# Minibinder substitutions against an Oceanibaculum chaperone domain

The target is the ubiquinol-cytochrome c chaperone domain-containing protein from Oceanibaculum.

Target sequence: MLERLFGRRPAAPDPVYSLYGELVDLARQPEPYLALGVPDTLDGRFEMVSLYVYLTLRRLRSEGKSAAPFSQGLFDAMFADMDQSLRELGAGDLGVGPRVKKMAEAFFGRVSAYDRGLAADDAALSEALRRNLYGTVEPTDGQLAAMVAKMRALETAFAAEPTEGLLAGHLSPALAARKEPS

Starting binder, the first template: MFFLKIIIDLIEEVEEKLKEEGNEDATLDEKMDYLSEEFYDAVDLIPGMNREELREFLKEVLEK

Computed backbone of the complex, before any changes:
Amino acid sequence: MLERLFGRRPAAPDPVYSLYGELVDLARQPEPYLALGVPDTLDGRFEMVSLYVYLTLRRLRSEGKSAAPFSQGLFDAMFADMDQSLRELGAGDLGVGPRVKKMAEAFFGRVSAYDRGLAADDAALSEALRRNLYGTVEPTDGQLAAMVAKMRALETAFAAEPTEGLLAGHLSPALAARKEPS
Amino acid sequence: MFFLKIIIDLIEEVEEKLKEEGNEDATLDEKMDYLSEEFYDAVDLIPGMNREELREFLKEVLEK
């Protein structure tokens, strides 16, 4: 047995949290913030995490009911993480219920907007990204076009991910391996 | 379970809107008519349920 799997991360027997961690790692890549105009703020980081979670849920949708428990778990993991982050910033326990509902409604809006954009054309996807990912800033036309192209490339890459890998909590090297020795 | 809690909270919000409109005896189907298209898109994406499946799920959770 190759020992890479034994000598590394804490035991993470829950593949949902393992995959969520991989998606957070993708959302931490610097390019969108340094080059594509995504705000490097708590909100912009939440939007990037939400984007990767959405793409994963979209990928798993074709698996139907067999993946549904995993997809629900992934949604719950994201919201638990966001809720915890906001509580650590002093949002307090008294506002948790209404805040969680508001966050969920915002995410539902993103699902609908990204679905329409990915199914339609670059103009529709550009508008979805402008309103959701770039909601508080004004990207250049070039940054927006690059983010549209990135979103479509990610859709293709997630479509190629093997189901067994995702449900085991892994992204393939095609998505996870962005660390180049050069 | 955030997703289940969110669904219940949204149904309760609909119940309050219906009460304000004078309908305290709305059926589950009537309450579900007030839920947004975005909500149904999310229910399709996340648990993979259509409207009929969601209704059957809610009957079991809310009524028994």

All structures here are modelled, and every binding outcome is a prediction drawn from them, not a measurement.

## The helices facing target Phe75 and Phe108

F3H/L45M alters both of the binder's main contact helices. In helix 1, Phe3 rests against target Phe75 and Phe108 and makes a backbone hydrogen bond to Asp76. In helix 3, Leu45 sits among target Tyr54, Leu57, Arg61 and Val111. The variant shows greatly reduced predicted binding and is dropped. It cannot be placed reliably on the target. Polar histidine may suit the aromatic patch poorly, but neither substitution is tested alone.

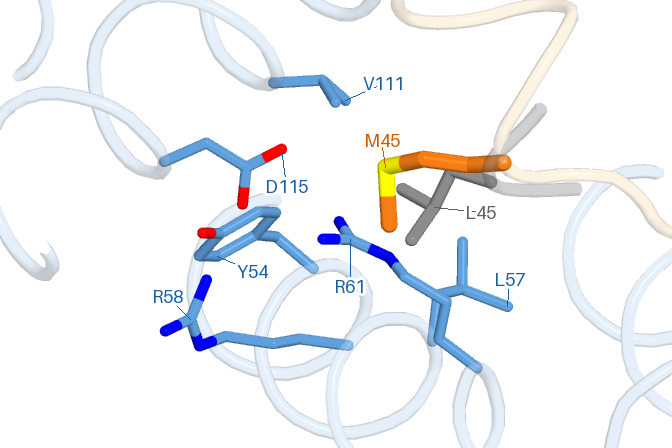
L45M, with the old side chain gray, the new one orange, and target residues including Tyr54, Leu57 and Val111 blue. Each close-up shows one of several predicted models, with close polar atoms joined by dashes; the text goes by what most predictions agree on, which may be fewer bonds.

F2W/E13S/E38R replaces binder Phe2, which touches target Asp76, Phe79, Ala80 and Val100; Glu13, salt-bridged to target Lys101; and Glu38, beside target Phe108, Gly109 and Ser112. Under these substitutions, the interface is expected to become much weaker, so the template stays. No dependable complex emerges, though serine would be unable to keep the salt bridge.

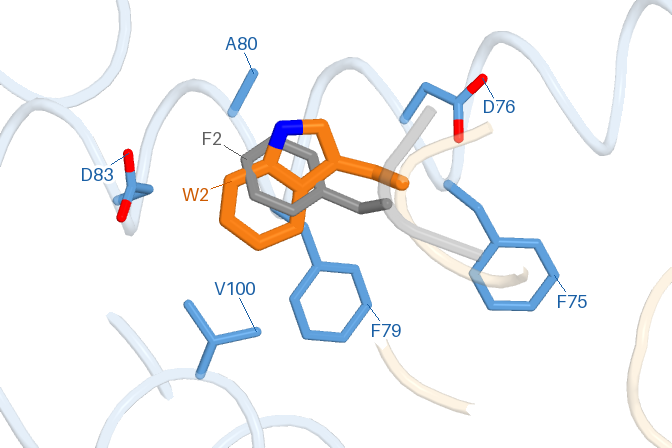
F2W beside target Asp76, Phe79, Ala80 and Val100.

I6Y/L45M pairs the same methionine with a replacement for binder Ile6, which contacts target Phe75, Ala104 and Phe108. The prediction is a far less potent binder than the template, which is retained. Its placement is too uncertain to give contacts, but tyrosine may be too bulky for this hydrophobic site.

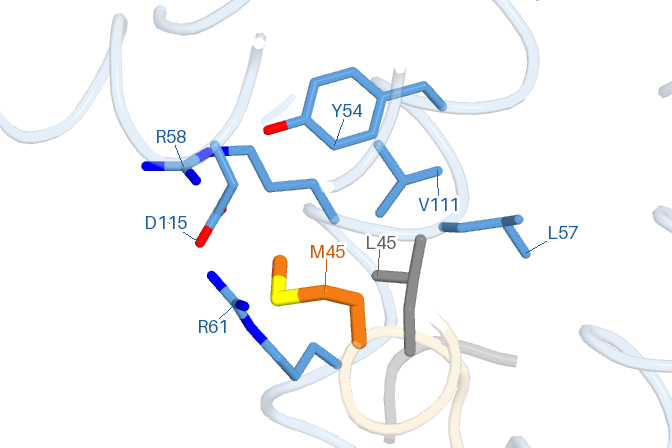
L45M among target Tyr54, Leu57, Arg61 and Val111.

I6W/L10M/E53Q changes binder Ile6 again, along with Leu10, which leans on target Lys101, and Glu53 in helix 4, salt-bridged to target Lys65. The predicted effect is a looser hold, and the variant is set aside. Trp6 keeps target Ala104 and Phe108 but loses Phe75, Met10 only grazes the target, and neutral Gln53 gives up the salt bridge. Binder Glu38 and Phe39 also lose target Phe108, perhaps because the large indole shifts the fit.

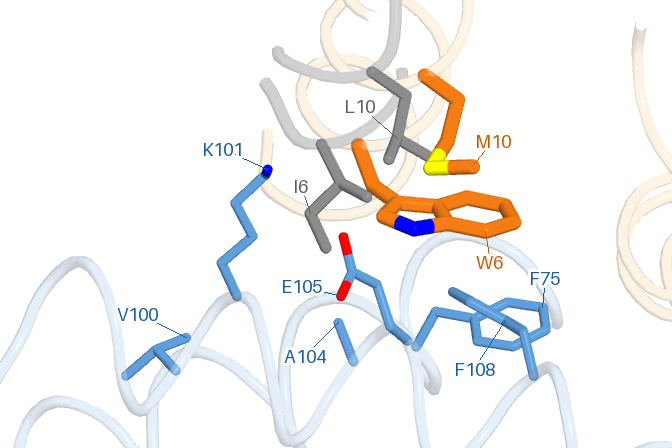
I6W/L10M near target Phe75, Lys101, Ala104 and Phe108.

## Helix 1 and the two ends of helix 3

D9R/M49W replaces two peripheral binder residues: Asp9 brushes target Lys101, and Met49, in the loop after helix 3, just reaches target Lys65. The variant shows improved predicted binding and becomes the template. Arg9 meets target Gly97 and Trp49 hydrogen-bonds to target Gln72, although binder Asp44 loses its salt bridge to target Arg61. The larger side chains probably extend the interface at its edges, and either could account for the gain.

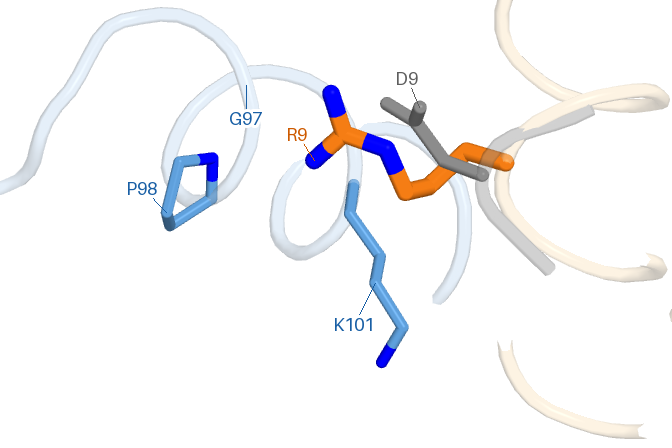
D9R beside target Gly97, Pro98 and Lys101.

F2L/L10F removes the ring of binder Phe2 from target Asp76, Phe79, Ala80 and Val100, and adds one in place of Leu10, whose partner is target Lys101. Under this exchange, the interface is predicted to become stronger, and both substitutions are carried forward. Phe10 spreads across target Lys101, Ala104, Glu105 and Phe108, while Leu2 keeps the backbone hydrogen bond to target Asp76 and reaches Leu86. Broader burial at position 10 is a plausible cause, though it is not isolated. Binder Trp49 loses its hydrogen bond, suggesting that this bond is dispensable.

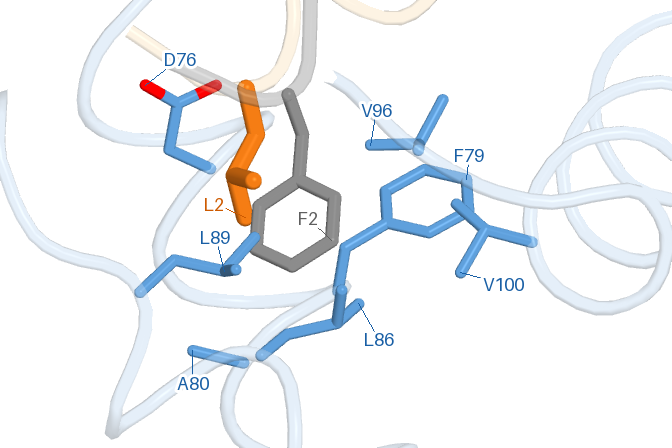
F2L near target Asp76, Phe79 and Leu86.

F3T/E38I/W49V puts β-branched residues in place of binder Phe3, now against target Gln72 and Phe75; Glu38, still by target Phe108, Gly109 and Ser112; and Trp49, which skims target Gln72. Modelling suggests a much less potent binder, so the template is unchanged. There is no trustworthy arrangement to inspect. Both variants that remove Phe3 fare very poorly, hinting that its ring matters, but each carries other substitutions.

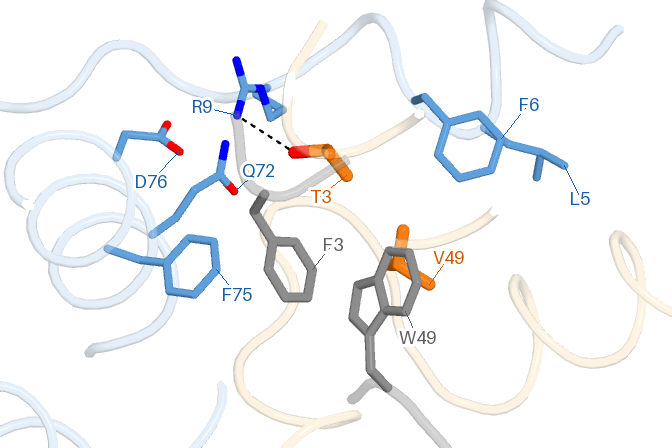
F3T/W49V with target Gln72, Phe75 and Asp76.

M1F/E13R/D41Q changes binder Met1, next to target Gln72; Glu13, paired with target Lys101; and Asp41, hydrogen-bonded to target Ser112. The computed hold is far looser, and the variant is discarded. The model leaves its position unresolved. Charge reversal at position 13 is a reasonable suspect, since arginine would repel the lysine that glutamate attracts.

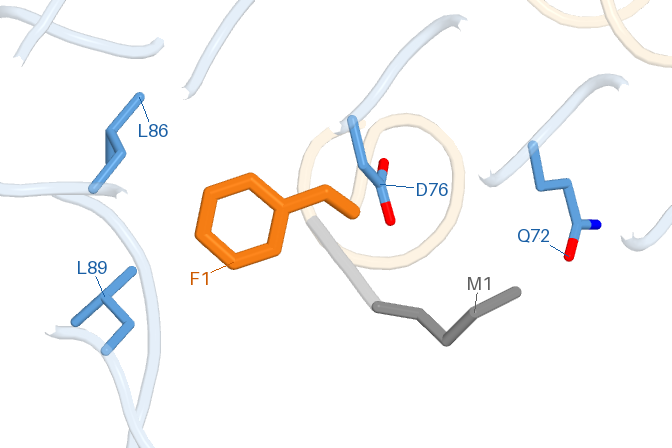
M1F near target Gln72 and Asp76, with the variant laid onto the template's pose.

L4G/E38D/P47A trims binder Leu4, which scarcely meets target Gln72; Glu38, on target Phe108, Gly109 and Ser112; and Pro47, now against target Arg61, Glu63, Ala67 and Ala68. This variant shows better predicted binding and takes over as the template. Asp38 hydrogen-bonds to target Ser112, and both it and binder Asp41 form salt bridges with target Arg116. Ala47 lies against target Gln72, binder Ile46 gains target Phe75 and Phe108, and Gly4 makes no lasting contact. The shorter acid may fit the polar site better, and removing proline may let helix 3 settle differently.

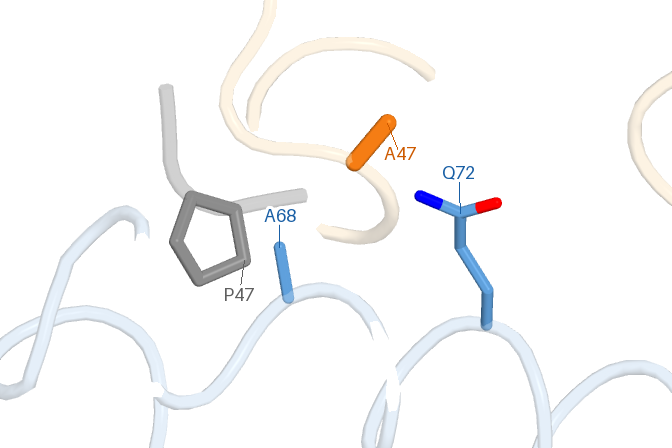
P47A by target Ala68 and Gln72, with the old binder laid onto the new pose.

## The hydrophobic contacts and their polar rim

L2Y/L45M/A47T alters binder Leu2 at target Asp76, Ala47 at target Gln72, and Leu45 in the pocket of target Tyr54, Leu57, Arg58, Arg61 and Val111. With these substitutions, the modelled interface becomes weaker, and the template stands. Tyr2 covers more surface and hydrogen-bonds to target Asp83, while Thr47 keeps target Gln72. However, Met45 lacks the contact with target Arg61, binder Phe10 loses target Ala104, and binder Asp38 loses its salt bridge. These losses apparently outweigh the local gain.

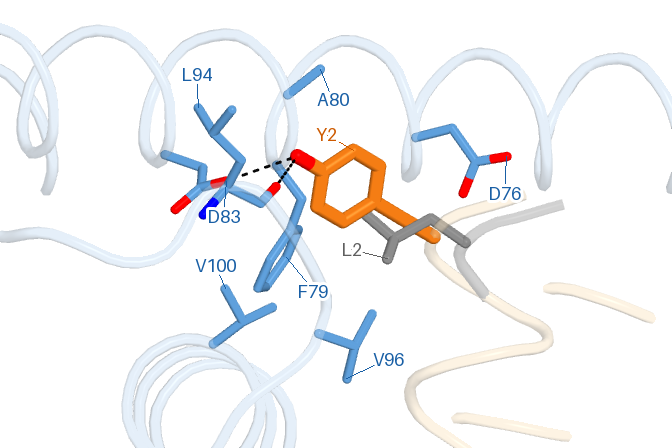
L2Y among target Asp76, Phe79, Ala80 and Asp83.

A42P/E53L replaces binder Ala42, which faces target Phe108, and Glu53, the partner of target Lys65. The pair is predicted to make the binder far less potent and is not kept. Pro42 adds contact with target Val111, but Leu53 cannot form the salt bridge, and binder Asp38 loses its packing against target Gly109 and Ser112. Proline lacks a backbone amide hydrogen and may distort helix 3, compounding the lost charge pair.

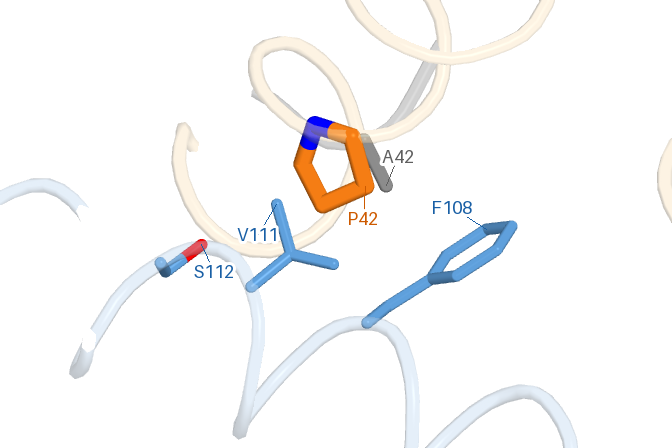
A42P facing target Phe108, Val111 and Ser112.

M1R/F10W changes binder Met1, now only glancing off target Gln72 and Asp76, and Phe10, which covers target Lys101, Ala104, Glu105 and Phe108. The expected effect is a looser hold, leaving the template in place. Arg1 hydrogen-bonds to the backbone of target Pro69, and Trp10 keeps the same partners as phenylalanine. Binder Arg9 loses target Pro98 and Lys101, possibly displaced by its bulkier neighbor, but the contacts do not clearly explain the result.

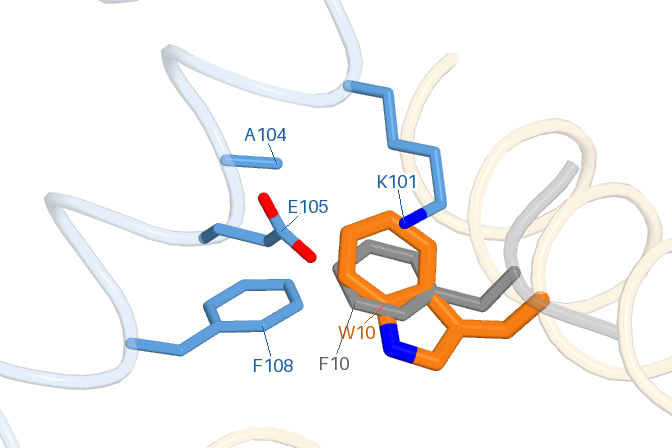
F10W against target Lys101, Ala104, Glu105 and Phe108.

F10M/E13L/A47E removes that same binder ring, along with Glu13 at target Lys101 and Ala47 at target Gln72. The variant shows sharply reduced predicted binding and is dropped. Met10 retains only target Glu105, and Leu13 touches target Lys101 without a salt bridge. Glu47 gains a hydrogen bond to target Gln72, which seems too little to offset the packing and charge pairing lost along helix 1.

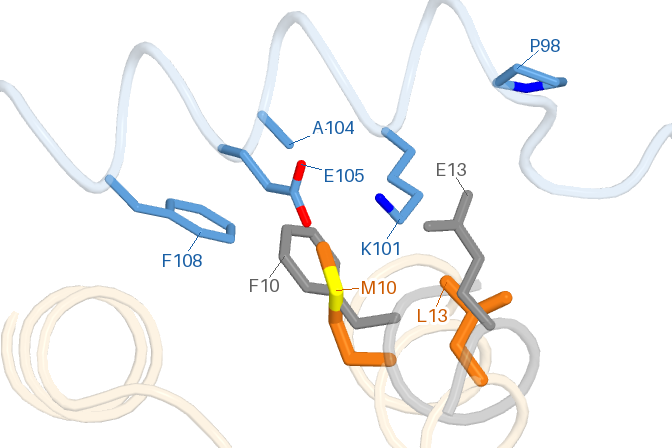
F10M/E13L near target Lys101, Glu105 and Phe108.

L2I/L45D swaps binder Leu2, at target Asp76, for its isomer and puts an acid where Leu45 meets target Tyr54, Leu57, Arg58, Arg61 and Val111. The interface is computed to become weaker, so neither substitution is adopted. Ile2 adds target Ala80 and Leu86. Asp45 forms a salt bridge with target Arg61 but loses the rest of the pocket. A charge pair is probably a poor trade for burying leucine here.

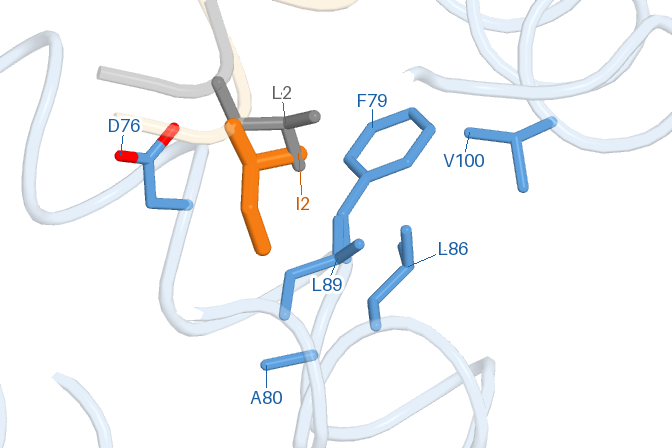
L2I beside target Asp76, Ala80 and Leu86.

D38E/L45F lengthens binder Asp38, which engages target Gly109, Ser112 and Arg116, and enlarges Leu45 in its pocket. The predicted hold is looser, and the template remains. Phe45 reaches the same residues as leucine. Glu38 touches target Phe108 and Ser112, but both it and binder Asp41 lose their hydrogen bonds to target Ser112 and salt bridges to Arg116. This fits a preference for the shorter acid, although the ring at position 45 could also shift the helix.

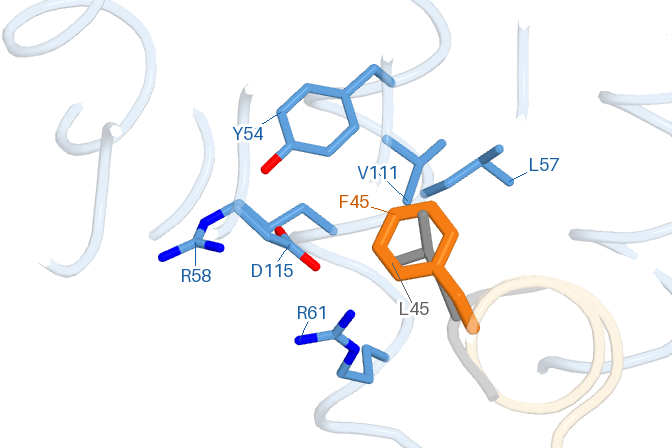
L45F among target Tyr54, Leu57, Arg58, Arg61 and Val111.

## The interface as a whole

The best design carries F2L/L4G/D9R/L10F/E38D/P47A/M49W and is predicted to bind far better than the start, with a confidently modelled interface.

Final sequence: MLFGKIIIRFIEEVEEKLKEEGNEDATLDEKMDYLSEDFYDAVDLIAGWNREELREFLKEVLEK

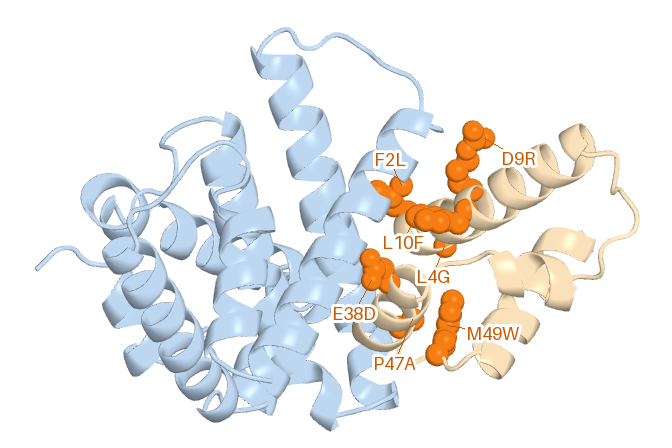
The final complex, with the target pale blue, the binder pale orange, and side chains that differ from the start as orange spheres.

The predictions favor a hydrophobic center over target Phe75, Ala104 and Phe108. The binder supplies it with aromatic Phe3, Phe10 and Phe39, aliphatic Ile6, Ile7 and Ile46, and small Ala42. Nearby, binder Leu45 suits the pocket at target Tyr54, Leu57 and Val111, where every variant carrying methionine, aspartate or phenylalanine fares worse.

Around that center, the models favor binder acids facing target bases: Glu13 for Lys101, Glu53 for Lys65, and short Asp38 and Asp41 for Arg116 and the neighboring Ser112. Backbone hydrogen bonds tie binder positions 2 and 3 to target Asp76, and binder Gly48 to target Lys65.

Because the substitutions come in groups, these preferences remain inferences. The predictions argue against removing the rings at binder positions 3 and 10, placing large aromatics at 6 or tryptophan at 10, introducing proline at 42, and neutralizing or reversing the paired acids. Extra contacts at the edge seem to help only while the central packing and most of the surrounding charge pairs survive.